Side-chain preferences of an antibody Fv against a YdhG-like protein

The target was a YdhG-like domain-containing protein from Actinomycetota, with the sequence: MSKREVDSYIANQSEPNKSNLKLMRQLILEIEPTLKQGIAYGIPAFKLDKDVVCGIAARKNGCSFYPFSGSVLAALRTDLVKYKQTKSALHFQTPLPKTLVRKLMTQRMVQIMVKKKRK

The starting Fv, numbered sequentially along each of VH and VL, was: VH: QITLKESGPTLVKPTQTLTLTCTFSGFSPSAPYVLVSWIRQPPGKALEWLASIWSNDKKYNNPSLKSRLTVTKDTSKNQVVLTMTNMDPVDTATYYCARNLNGYILVPALGIWGQGTLVTVSS VL: DIQMTQSPSSLSTSVGDRVTITCRASQDIDYSLAWYQQKPGKAPKLLIYAALLLESGVASRFSGSGSGTDFTFTISSLQPEDVATYFCQQDGDSTYTFGQGTKLEIK

All structures and binding effects described here were predicted by a model, and none was measured experimentally.

The first mutant, with alanine in place of VH Tyr104, came out far behind the starting design in the prediction. This CDR-H3 tyrosine had rested against target Leu48, Met109 and Met113. The mutant could not be placed reliably, but a methyl group would probably leave that hydrophobic patch uncovered.

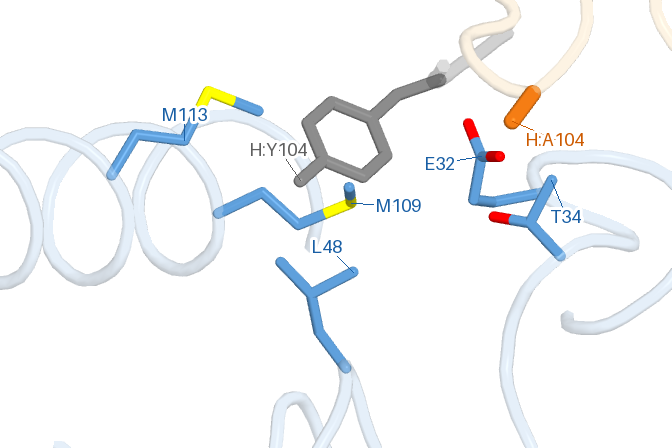
Alanine (orange) in place of VH Tyr104 (gray), overlaid on the earlier pose, with target Leu48, Met109 and Met113 in blue. These views use one predicted model apiece and draw its polar contacts as dashes; the description keeps to bonds found in a majority of the models.

Methionine in place of VL Leu53 gave a predicted loss. The leucine, in CDR-L2, had touched Met113, Val114 and Lys117 on a target helix. A compact, branched side chain may suit that surface better than a flexible one, although the methionine's contacts remained uncertain.

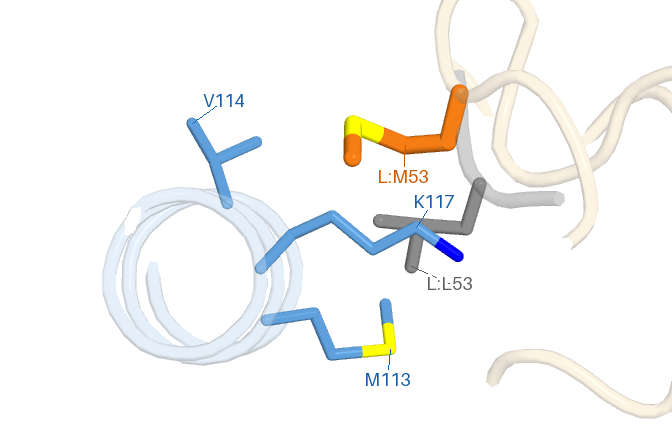
Methionine in place of VL Leu53, beside target Met113, Val114 and Lys117.

With glutamate in place of VL Gly92, the predicted effect was negative. This CDR-L3 glycine had only grazed target Arg102. An acid might have been expected to pair with the arginine, but no dependable structure emerged, and the contacts left the loss unexplained.

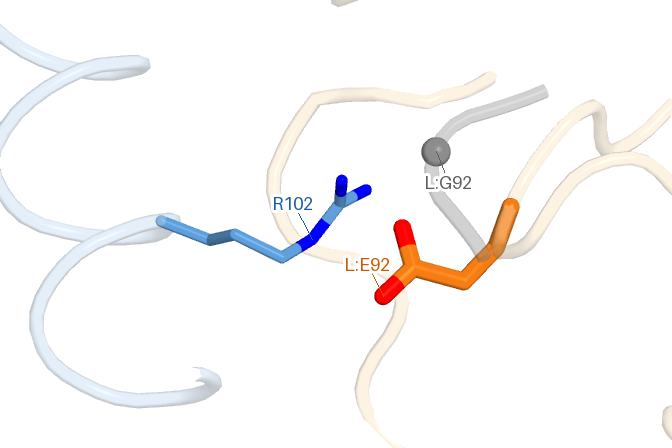
Glutamate in place of VL Gly92, near target Arg102.

A mutant combining isoleucine in place of VH Tyr33 with tyrosine in place of VL Leu53 was much less likely to bind, by the model. Tyr33, in CDR-H1, had hydrogen-bonded to the backbone of target Pro33 and lain against Pro33 and Thr34. Isoleucine cannot supply that bond, and tyrosine may have crowded the helix where Leu53 fitted. The new geometry was uncertain, and neither mutation was tested alone.

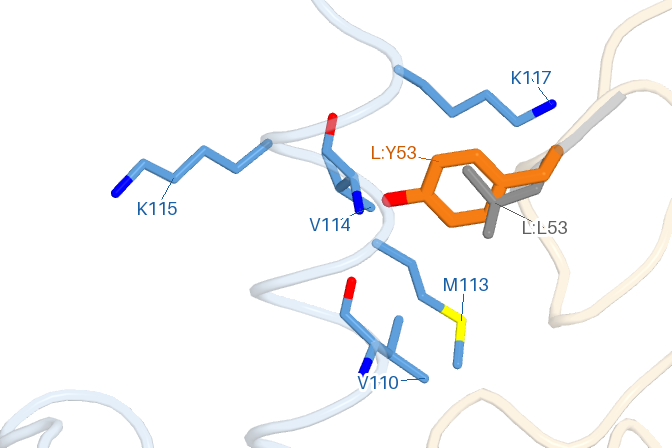
Tyrosine in place of VL Leu53, overlaid on the earlier pose, with target Met113, Val114 and Lys117.

Phenylalanine in place of VH Tyr104, together with methionine in place of VH Leu106, came out behind in the prediction. Leu106, also in CDR-H3, had nestled among target Ile31, Glu32, Arg102, Met105 and Met109, with its backbone hydrogen-bonded to Glu32. Both replacements were hydrophobic, yet the model settled on no clear arrangement, suggesting that the tyrosine's hydroxyl, the leucine's shape or both mattered.

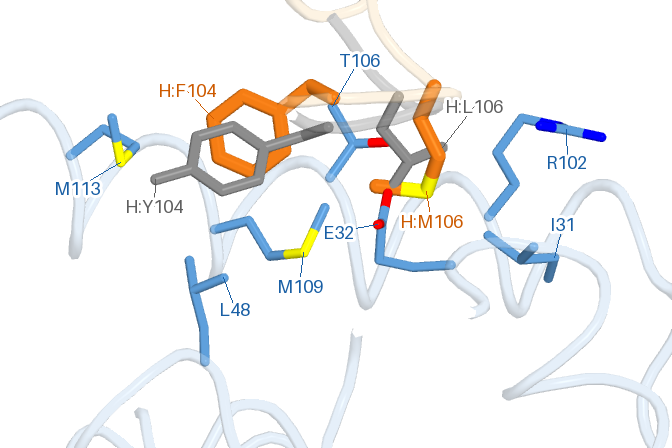
Phenylalanine in place of VH Tyr104 and methionine in place of VH Leu106, with target Ile31, Leu48, Met109 and Met113.

Alanine in place of VH Leu106 caused a large predicted loss, leaving the starting design as the incumbent, the best so far. The alanine's contacts could not be assigned. Since it retains the backbone that bonded to target Glu32, the likelier cause was the loss of side-chain packing in the pocket.

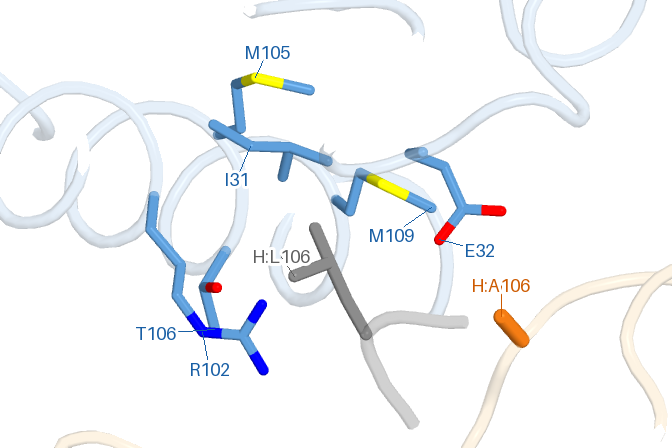
Alanine in place of VH Leu106, overlaid on the earlier pose, with target Ile31, Glu32, Arg102, Met105 and Met109.

Tyrosine in place of VL Gly92 produced a large predicted gain, and this mutant became the incumbent. Like the glycine, the tyrosine only brushed target Arg102, so its own contacts did not explain the result. Nearby, VL Asp28 gained a salt bridge to target Lys103, and VL Asp30 met that lysine while losing a hydrogen bond to Gln107. VH Leu106 lost contact with target Met109. The ring may have acted indirectly, by changing how the VL loops sat.

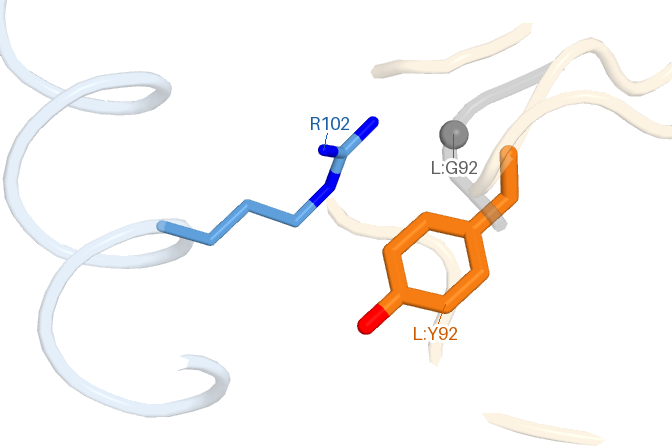
Tyrosine in place of VL Gly92, near target Arg102.

Tryptophan in place of VH Leu106, paired with arginine in place of VL Tyr31, fell far behind the new incumbent in the prediction. Tyr31, in CDR-L1, had covered target Gln107 and Val110, and no trustworthy placement was found for either new residue. The indole may have been too large for the leucine's pocket, or the charge unwelcome beside the valine, but the effects could not be separated.

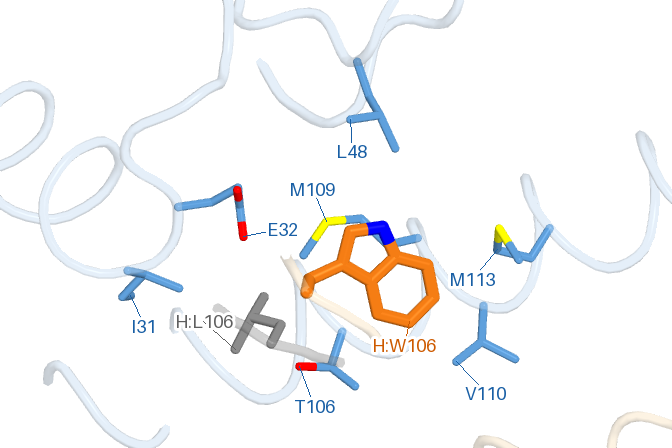
Tryptophan in place of VH Leu106, among target Ile31, Glu32, Thr106 and Met109.

The predicted effect of histidine in place of VH Tyr104 and isoleucine in place of VL Leu53 was negative. The histidine hydrogen-bonded to target Thr34 and still met Met109 and Met113, but no longer reached Leu48. The isoleucine kept the leucine's partners, while VL Ser56 gained a hydrogen bond to target Lys117. Poorer hydrophobic coverage by the smaller, more polar ring was a plausible cause, though the isoleucine may have contributed.

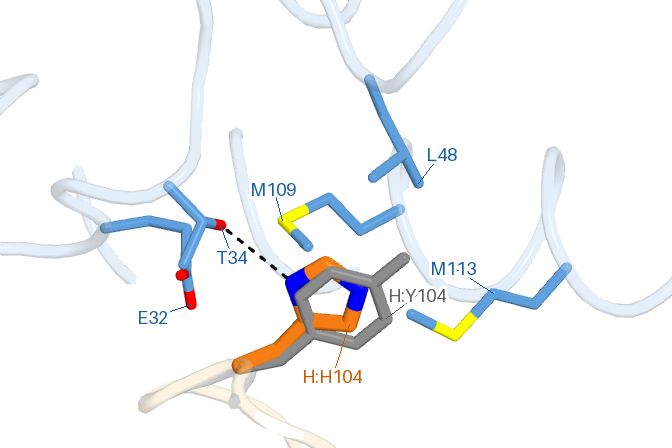
Histidine in place of VH Tyr104, with target Thr34, Leu48, Met109 and Met113.

Histidine in place of VH Ile105 and phenylalanine in place of VH Val107 made the Fv more likely to bind, by the model, and both were carried forward. The histidine preserved the backbone bond to target Glu32 and the contact with Pro33, and added a hydrogen bond to the backbone of Ile31. Where the valine had touched only target Met113, the phenylalanine also spanned Thr106 and Val110. Either the polar contact or the broader packing could have accounted for the gain.

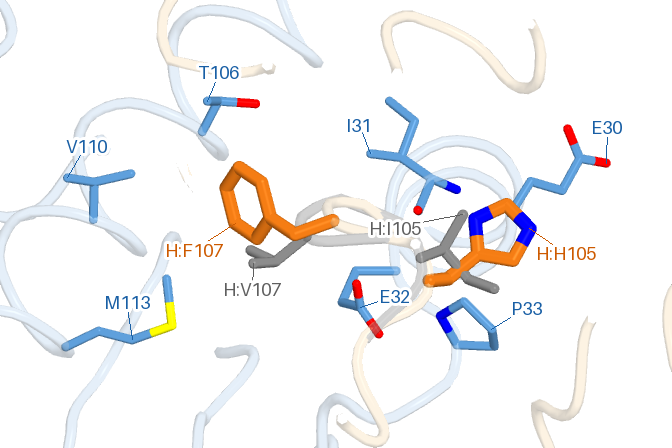
Histidine in place of VH Ile105 and phenylalanine in place of VH Val107, with target Ile31, Glu32, Pro33, Thr106, Val110 and Met113.

The mutant with tryptophan in place of VH Ser55 and glutamine in place of VL Asp30 came out ahead in the prediction and became the incumbent. The CDR-H2 serine had made no steady contact, and the tryptophan only skimmed target Pro33. The glutamine kept the aspartate's contacts with target Lys103 and Thr106 and hydrogen-bonded to the Lys103 backbone, while VL Tyr31 traded packing against target Gln107 for a hydrogen bond. An amide can donate bonds that a carboxylate cannot, but neither mutation could be credited alone.

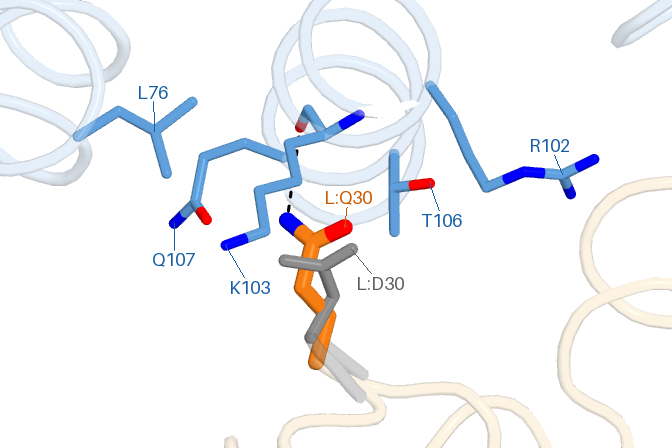
Glutamine in place of VL Asp30, beside target Lys103, Thr106 and Gln107.

Arginine in place of VL Tyr31, this time alone, brought a predicted loss. It lay against target Thr106 and Val110 but lacked the tyrosine's hydrogen bond to Gln107. VL Gln30 also switched its hydrogen bonding from target Lys103 to Thr99 and Arg102, suggesting that the aromatic ring had helped to position CDR-L1 along the helix.

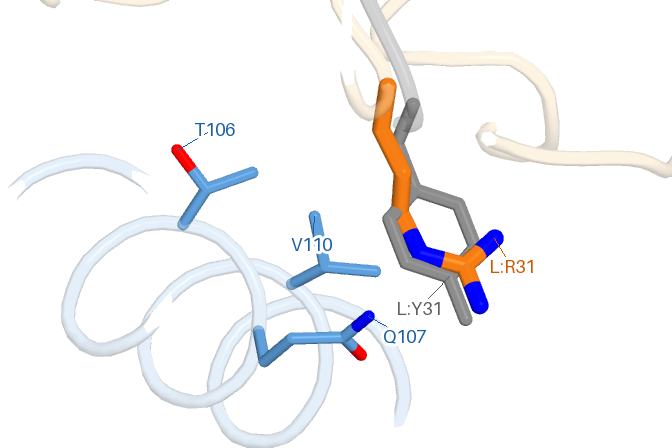
Arginine in place of VL Tyr31, with target Thr106, Gln107 and Val110.

Serine in place of VL Gln30 left the prediction essentially unchanged, and the glutamine was retained. The shorter side chain touched only target Thr106, giving up Lys103, and the bond between VL Tyr31 and target Gln107 also disappeared. Neither hydrogen bond therefore seemed essential.

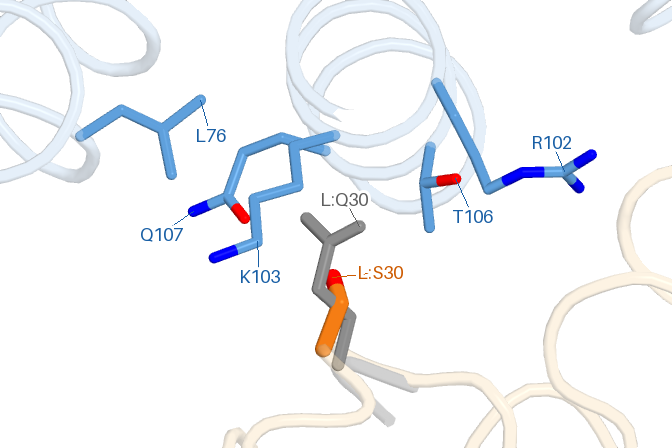
Serine in place of VL Gln30, beside target Lys103, Thr106 and Gln107.

With isoleucine in place of both VH Leu106 and VL Tyr31, the predicted effect was strongly negative. VH Ile106 kept the backbone bond to target Glu32 but exchanged packing against Glu32 and Met105 for Thr106 and Met109. VL Ile31 reached only target Thr106, and VH Tyr104 and VH Phe107 lost target Met109 and Val110, respectively. Branching close to the backbone at either site may have disturbed the wider fit.

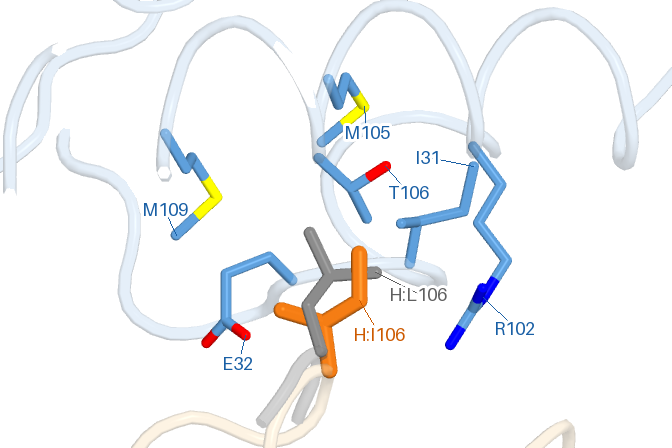
Isoleucine in place of VH Leu106, among target Ile31, Glu32, Arg102, Met105, Thr106 and Met109.

The best design overall carried VH Trp55, His105 and Phe107 with VL Gln30 and Tyr92, and came out far ahead of the start in the prediction. In its confidently modelled interface, VL Tyr92 rested against target Arg102, which also formed a salt bridge with VL Asp93, while the bond from VH His105 to target Ile31 was no longer seen. Its sequence was: VH: QITLKESGPTLVKPTQTLTLTCTFSGFSPSAPYVLVSWIRQPPGKALEWLASIWWNDKKYNNPSLKSRLTVTKDTSKNQVVLTMTNMDPVDTATYYCARNLNGYHLFPALGIWGQGTLVTVSS VL: DIQMTQSPSSLSTSVGDRVTITCRASQDIQYSLAWYQQKPGKAPKLLIYAALLLESGVASRFSGSGSGTDFTFTISSLQPEDVATYFCQQDYDSTYTFGQGTKLEIK

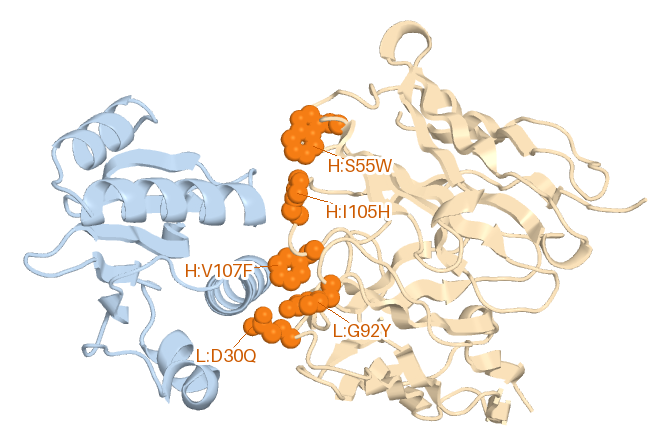
The final complex, with the target pale blue, the Fv pale orange and side chains that differ from the start as orange spheres.

Taken together, the predictions favored a hydrophobic CDR-H3 core, with VH Tyr104 over target Leu48, Met109 and Met113, VH Leu106 between target Ile31 and Met105, and backbone hydrogen bonds to target Glu32. VH His105 and Phe107 were favored as a pair, as were VH Trp55 and VL Gln30, although serine served about as well at VL position 30. Around this core, the model preferred tyrosine at VL position 92 beside target Arg102, tyrosine at VL position 31 over target Val110, and leucine at VL position 53 against target Met113 and Val114. VH Tyr33 covered target Pro33, and VL aspartates paired with target Arg102 and Lys103. The predictions argued against shrinking VH Tyr104 or Leu106, and against glutamate at VL position 92, arginine at VL position 31 or methionine at VL position 53. Even conservative replacements of VH Tyr104 and Leu106, tested only alongside other mutations, accompanied predicted losses.